# Fitting a helical minibinder to a DegP-like PDZ domain

A surface that mixes greasy side chains with charges and exposed backbone poses a chemical problem: a binder must cover the nonpolar parts without leaving buried polar groups unpaired. The target here was such a surface, on the PDZ domain of a probable periplasmic DegP-like serine endoprotease from Hahella chejuensis.

Target sequence: LKDTGAVKRGWLGVLIQEVNKDLAESFNLNKPRGALVAQVMKGSPADKAGLQPGDVIVSYNGNEIGLSSELPHLVGRTSPGQKASMKVVRRG

Starting 84-residue binder: HHHEHERRALRRIAQAIFDIILEIMYSLFEIIERLRERLRRRLSERERRRLDREFDEIDRIIMKLIISMYSLRARVMRAIRRLQ

In silico complex, binder last:
């Protein structure tokens, strides 16, 4: 597991998808959970934080992520200028 | 100790193969991004937007393949675990 740095405003700059059973197993997750990063927009907070395509975000600001659709809501609640933390599984 | 040593060896070999494939695919992704950067330097903002649209599509295709490879890894590892 890797922790990545803070993000700016309520925007992260990633395209995400669900983590299905096969992907969860491949990343050694105990169940289908998290948000798989499909793309990182250049210059975005995610890019500056070191997120890479293929990362699985499993926690945002201490909130465990079940369905990938939860991540946009959590990110949207981050106030401008506030730091945020993420837990990421990379390559399993 | 019956077939466990053999299964362990197969898992290590399969993992190594997938690691190599994924490294190559991420290297390709990086090379494509470097090419985008070189091309962008001499372009107007309008031309850059068009270039970025094309390269974003290429990125999506490569990432789709990477994600498929992770899924395939899981299936192969599962198949190895089922060997007697």
């Amino acid at each position: 597991l890797k922790d990545t740095g803070a993000v700016k405003r309520g925007w992260l700059g990633v395209l995400i998808q669900e983590v299905n059973k096969d992907l969860a197993e491949s990343f050694n997750l105990n169940k289908p959970r998290g948000a798989l990063v499909a793309q990182v927009m250049k210059g975005s907070p995610a890019d500056k934080a070191g997120l890479q395509p293929g990362d699985v975000i499993v926690s945002y600001n201490g909130n465990e992520i079940g369905l990938s659709s939860e991540l946009p809501h959590l990110v949207g609640r981050t106030s401008p200028g506030q730091k945020a933390s993420m837990k990421v599984v990379r390559r399993g | 100790h019956h077939h466990e040593h053999e299964r362990r060896a197969l898992r290590r070999i399969a993992q190594a193969i997938f690691d190599i494939i994924l490294e190559i695919m991420y290297s390709l992704f990086e090379i494509i991004e470097r090419l985008r950067e070189r091309l962008r330097r001499r372009l107007s903002e309008r031309e850059r937007r068009r270039l970025d649209r094309e390269f974003d599509e290429i990125d999506r295709i490569i990432m789709k393949l990477i994600i498929s490879m992770y899924s395939l890894r899981a299936r192969v590892m599962r198949a190895i675990r089922r060997l007697q």

Nothing was measured in a lab; every structure and outcome was computed. Each round changed the parent sequence, meaning the best design so far, and was compared with it.

## The proline patch and the second helix

Round 1 made F29→Y in the binder's first helix, where phenylalanine rested against target P53. The predicted strength of binding persisted, and the parent sequence stayed. Tyrosine met the same proline, suggesting that the ring served equally well with or without a hydroxyl.

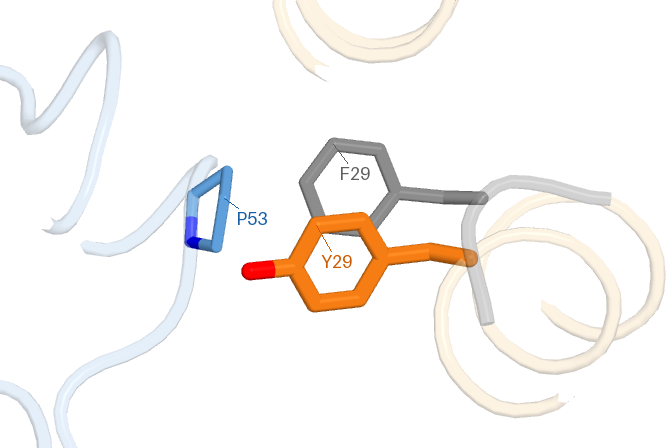
F29→Y beside target P53, with the old side chain gray, the new one orange and target residues blue. The close-ups each come from a single predicted structure, whose polar contacts are dashed; only those that persist from model to model count as bonds in the text.

Round 2 tried M77→L at a second-helix position with no lasting target contact. The change was binding-neutral in the model and was not kept. Leucine made no steady contact either, so the swap probably mattered little to the interface.

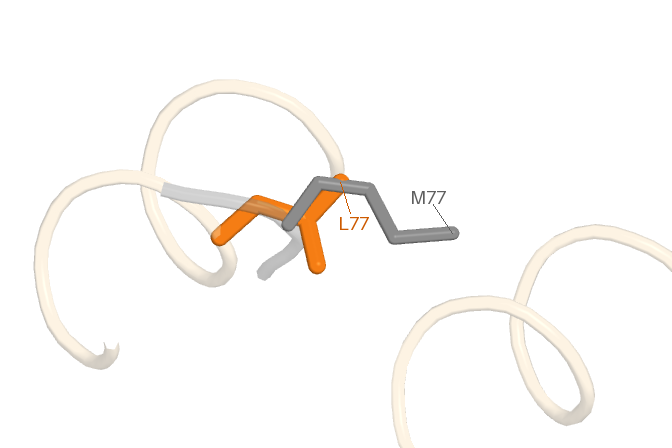
M77→L, with no target residue near enough to draw.

Round 3 shortened its neighbor, also out of steady contact, with V76→A. The binder was predicted to hold about as strongly as before, and valine stayed. Alanine gained no partner. In all these variants, binder Y70 settled against target S26 while binder R73 lost a hydrogen bond to that serine, apparently at little net cost.

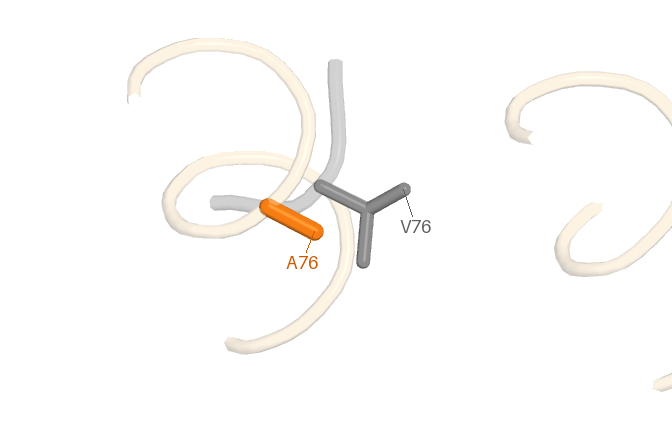
V76→A, with no target residue close enough to show.

## The target's arginine and acidic helix

Round 4 introduced Y26→R. This binder tyrosine had hydrogen-bonded to the backbone of target P53 and leaned on target R91. Predicted binding strength shrank, and the change was dropped. The variant could not be placed reliably, but removing a ring and putting a positive charge near R91 could both have hurt.

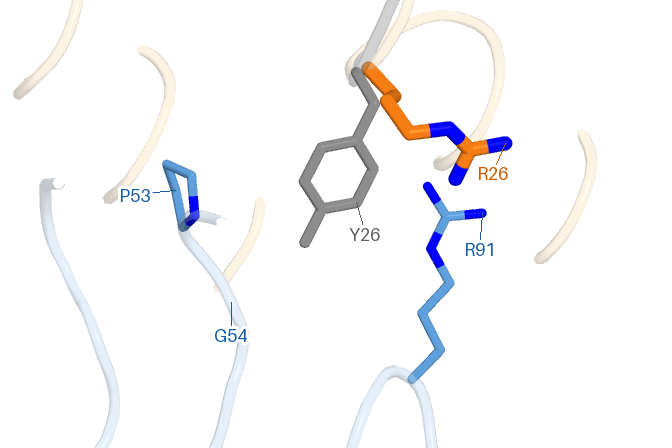
Y26→R laid onto the parent's pose, with target P53, G54 and R91.

Round 5 tested R78→Y, replacing an arginine that formed salt bridges with target D22 and E25. The model indicated that this disfavored binding, so arginine remained. No dependable pose emerged, though a neutral tyrosine would be unable to replace the charge pairing.

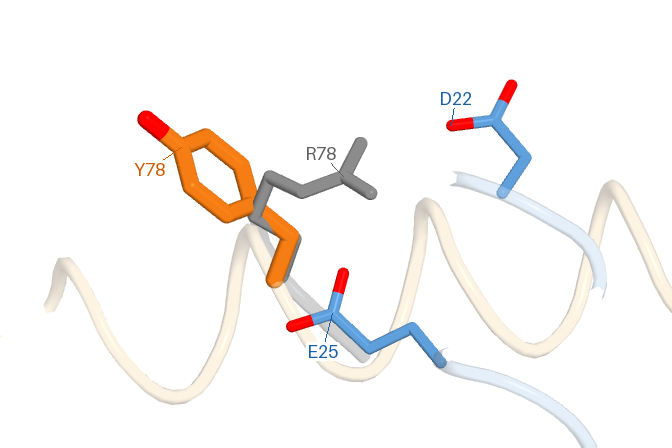
R78→Y near target D22 and E25.

Round 6 combined S71→L + A74→H. Binder S71 had grazed target D22 and L23, while A74 nestled against target D22, E25 and S26. Weaker binding was predicted, and both changes were discarded. The pose was uncertain. Larger side chains may have crowded the target helix, but neither could be blamed individually.

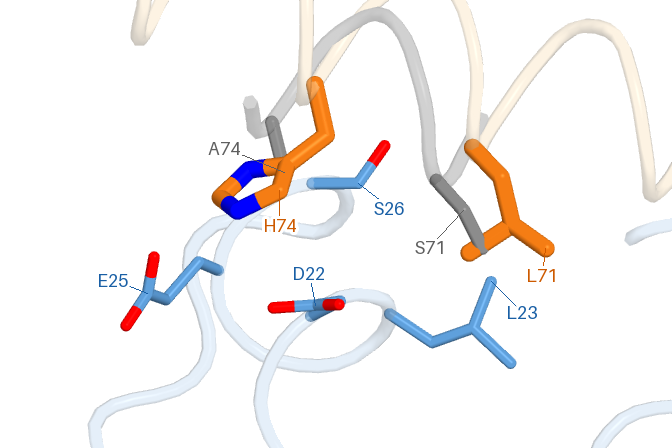
S71→L + A74→H beside target D22, L23, E25 and S26.

## The first helix and the target's strand

Round 7 paired D19→N + F29→Y. Binder D19 had no steady partner, and F29 lay against target P53. Predicted binding strength grew, and this variant became the parent sequence. N19 still lacked a steady contact and Y29 still met P53, leaving the gain unexplained. Since F29→Y alone had been neutral, removing the charge at position 19 may have helped, by itself or together with the tyrosine.

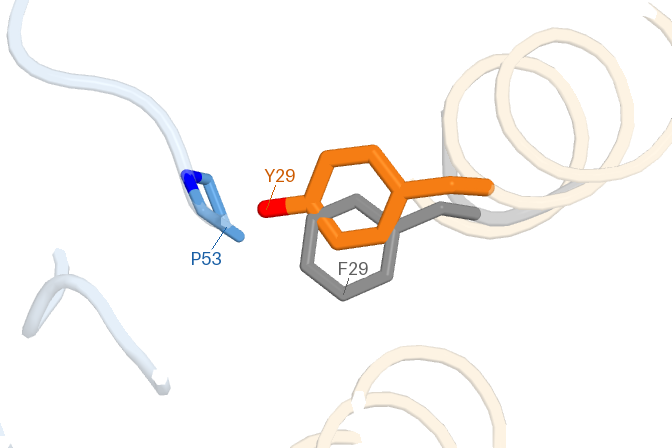
The F29→Y change of this pair, beside target P53.

Round 8 made D56→Y, where the binder's aspartate just brushed target Q39. This was computed to be binding-neutral and was not retained. Tyrosine lay against Q39, but binder R60 lost its hydrogen bond to that glutamine, so the effects perhaps cancelled.

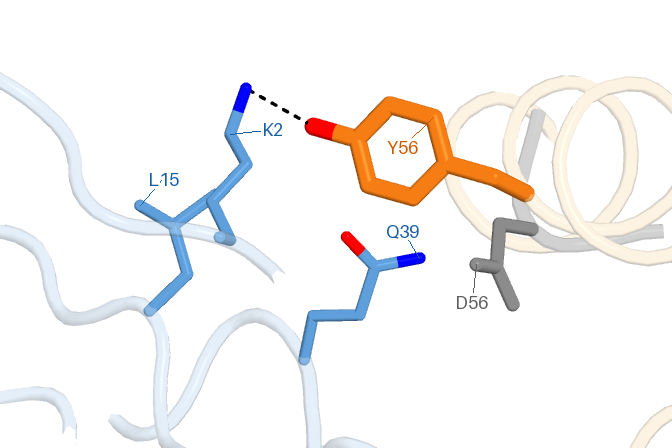
D56→Y with target K2, L15 and Q39.

## The tyrosines and their surroundings

Round 9 joined Y26→L + Y70→H. In the parent sequence, binder Y26 touched target R91, while Y70 contacted target S26, F27 and R91 and made a backbone hydrogen bond with S26. The binder was expected to bind far more weakly, and both tyrosines stayed. No trustworthy pose resulted. Losing both large rings around R91 plausibly removed important packing, though their shares could not be separated.

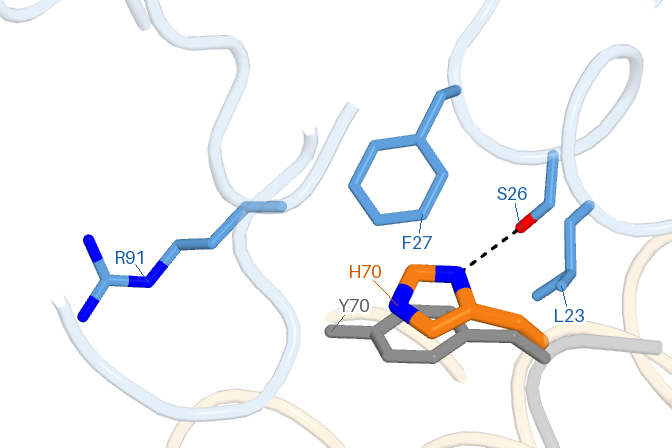
The Y70→H change of this pair, with target L23, S26, F27 and R91.

Round 10 tried D56→I + A74→S. Binder D56 had skimmed target Q39, and A74 had sat against target D22 and E25. Modelled binding strength fell, and the pair was set aside. Yet I56 made a backbone hydrogen bond with Q39, and S74 touched target D22 and S26 while hydrogen-bonding to E25 and the D22 backbone. These contacts did not explain the loss. New hydrogen bonds need not repay the cost of stripping water from polar groups.

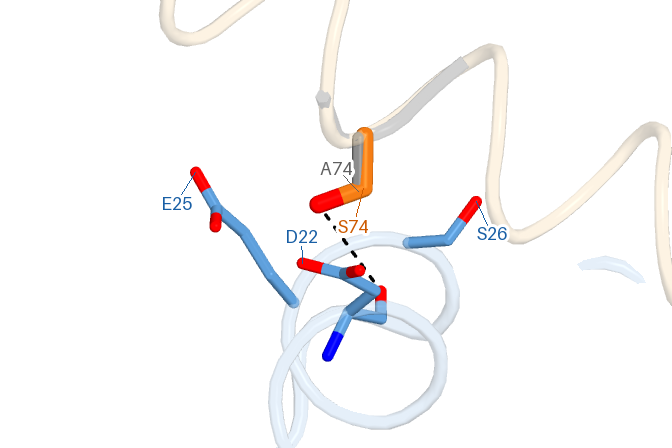
The A74→S change of this pair, with target D22, E25 and S26.

Round 11 enlarged a ring with Y70→W, where tyrosine contacted target S26, F27 and R91. The prediction was that this disfavored binding, so tyrosine remained. Tryptophan kept F27 and the backbone bond with S26 and reached target L23, L36 and G54. It no longer lay against S26 or R91, however, and binder R73 lost a hydrogen bond to S26. The larger ring seemingly fitted less well despite its new nonpolar neighbors.

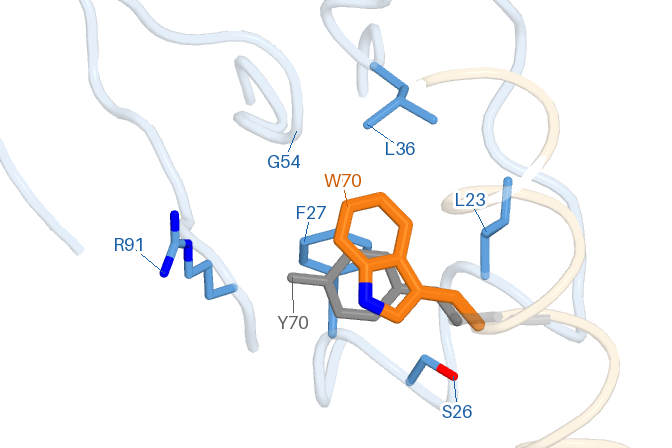
Y70→W among target L23, S26, F27, L36, G54 and R91.

## The polar rim

Round 12 made E37→N, at a binder glutamate only marginally in contact with target K42. The binder was predicted to bind about as strongly as before, and the parent sequence stood. Asparagine hydrogen-bonded to K42, but such an exposed bond competes with water and probably added little.

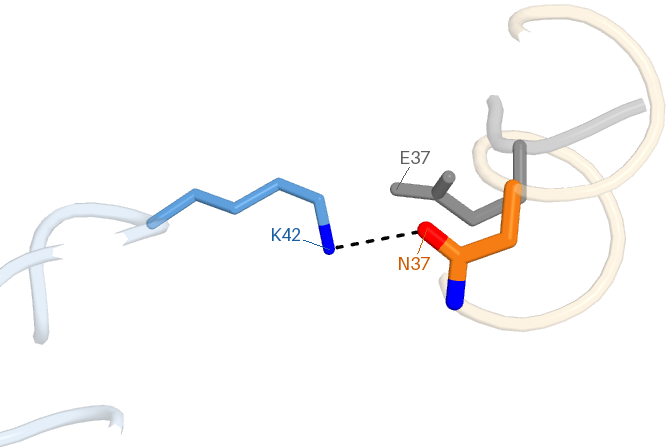
E37→N beside target K42.

Round 13 tested S71→N, replacing the serine that grazed target D22 and L23. Computed binding strength rose, and the change was carried forward. Asparagine only brushed target Q17 and L23, but the pose shifted. Binder E23 gained a salt bridge with target R91, binder Y26 reached target Q52, and binder M63 met target Q39. Meanwhile, binder I67 left target Q17 and L23, and binder R60 lost its hydrogen bond to Q39. The benefit likely came from this reseating more than from asparagine's own contacts.

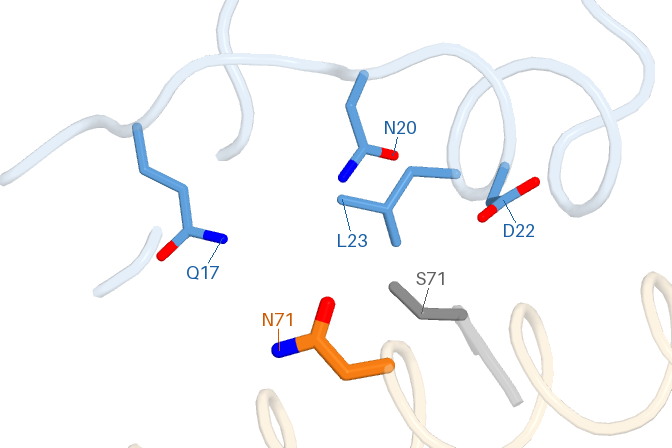
S71→N with target Q17, N20, D22 and L23.

## Around target R91

Round 14 introduced E23→D, shortening the binder glutamate that both lay against and charge-paired with target R91. This favored binding in the model and entered the parent sequence. Aspartate kept the salt bridge without the packing. A shorter side chain has less freedom to lose on binding, which may have made the pairing cheaper.

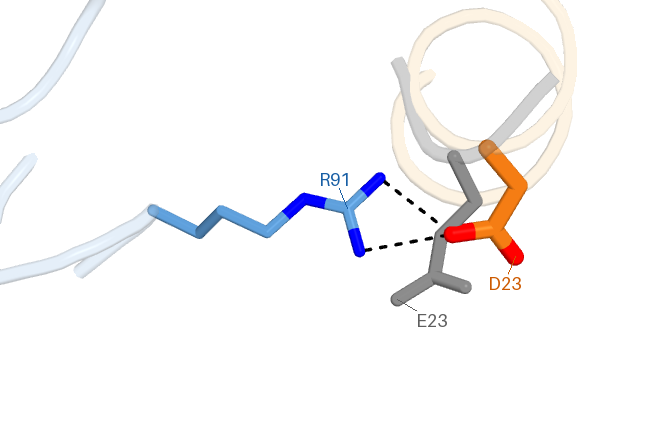
E23→D beside target R91.

Round 15 removed a hydroxyl with Y26→F. The tyrosine had touched target Q52 and R91 and hydrogen-bonded to the target P53 backbone. Binding was predicted to weaken, so tyrosine was retained. Phenylalanine lay against Q52 and P53 but lost the hydrogen bond and the R91 contact. The hydroxyl therefore seemed to matter, consistent with the earlier losses when this tyrosine was replaced.

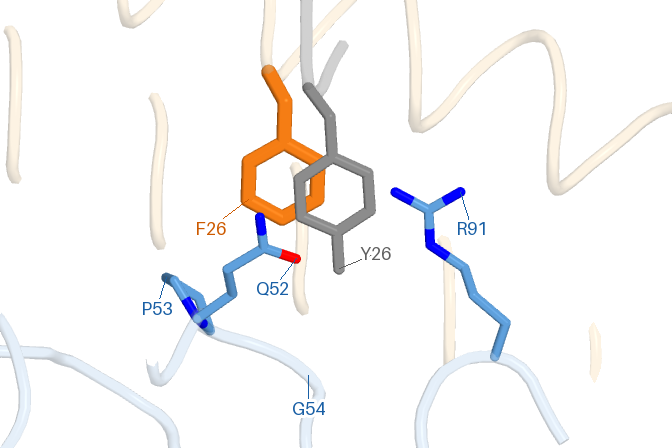
Y26→F with target Q52, P53, G54 and R91.

Round 16 reversed a charge with R73→E. The binder arginine had hydrogen-bonded to the backbones of target S26 and R91, and also touched and bonded to the serine itself. Predicted binding strength dropped sharply, and the change was rejected. Glutamate formed a salt bridge with R91, but the arginine's hydrogen bonds vanished, as did the contacts of binder D23 and Y26 with R91. Glutamate cannot donate to backbone carbonyls, and it may have competed with D23 for the same charge.

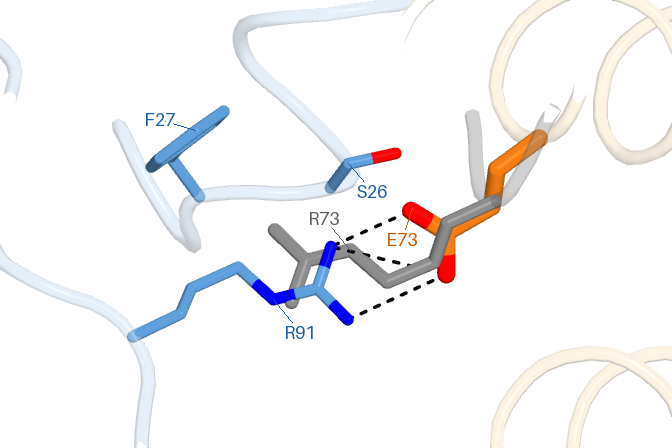
R73→E with target S26, F27 and R91.

## The second helix away from the target

Round 17 made M69→V, where methionine had no lasting target contact. The change was predicted to favor binding and was kept. Valine had no steady contact either, and binder R81 stopped resting against target E25, so the contacts offered no explanation. An effect on the binder's own packing was possible.

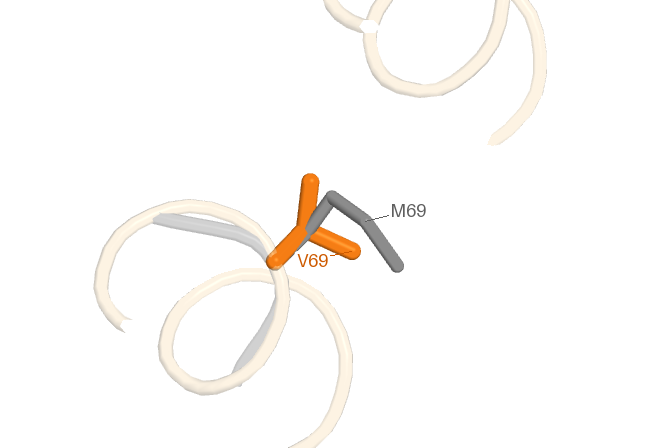
M69→V, with no target residue within drawing range.

## The whole interface

The best design overall carried D19→N + E23→D + F29→Y + M69→V + S71→N. It had a confidently modelled interface and was predicted to bind far better than the starting design.

Final sequence: HHHEHERRALRRIAQAIFNIILDIMYSLYEIIERLRERLRRRLSERERRRLDREFDEIDRIIMKLIISVYNLRARVMRAIRRLQ

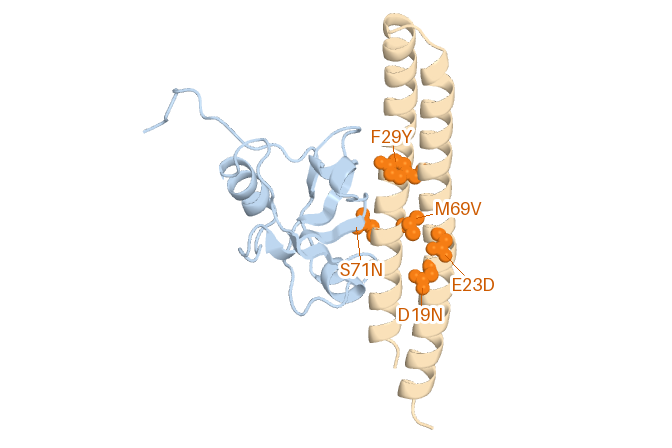
The final complex, with the target pale blue, the binder pale orange and side chains that differ from the start as orange spheres.

The predictions favored a nonpolar center, with binder M63, I66 and an aromatic ring at 29 covering target P53, and binder I67 against target L36 and A38. Of these, only position 29 was varied. They favored tyrosine at binder 26, bonding to the target P53 backbone, and at 70, against target F27, G54 and R91.

Around that center, they favored arginine at binder 73 for the backbones of target S26 and R91, and a short acid at binder 23 for R91's charge. Binder R78 and the untested R81 complemented target D22 and E25, while the untested E33 paired with target K42. Asparagine was preferred to serine at binder 71, and alanine remained the safest choice at 74, although its replacements came only in pairs.

The predictions argued against removing the hydroxyl at binder 26, enlarging the ring at 70, or giving up the arginines at 73 and 78, and against accepting a new contact at the expense of an established network.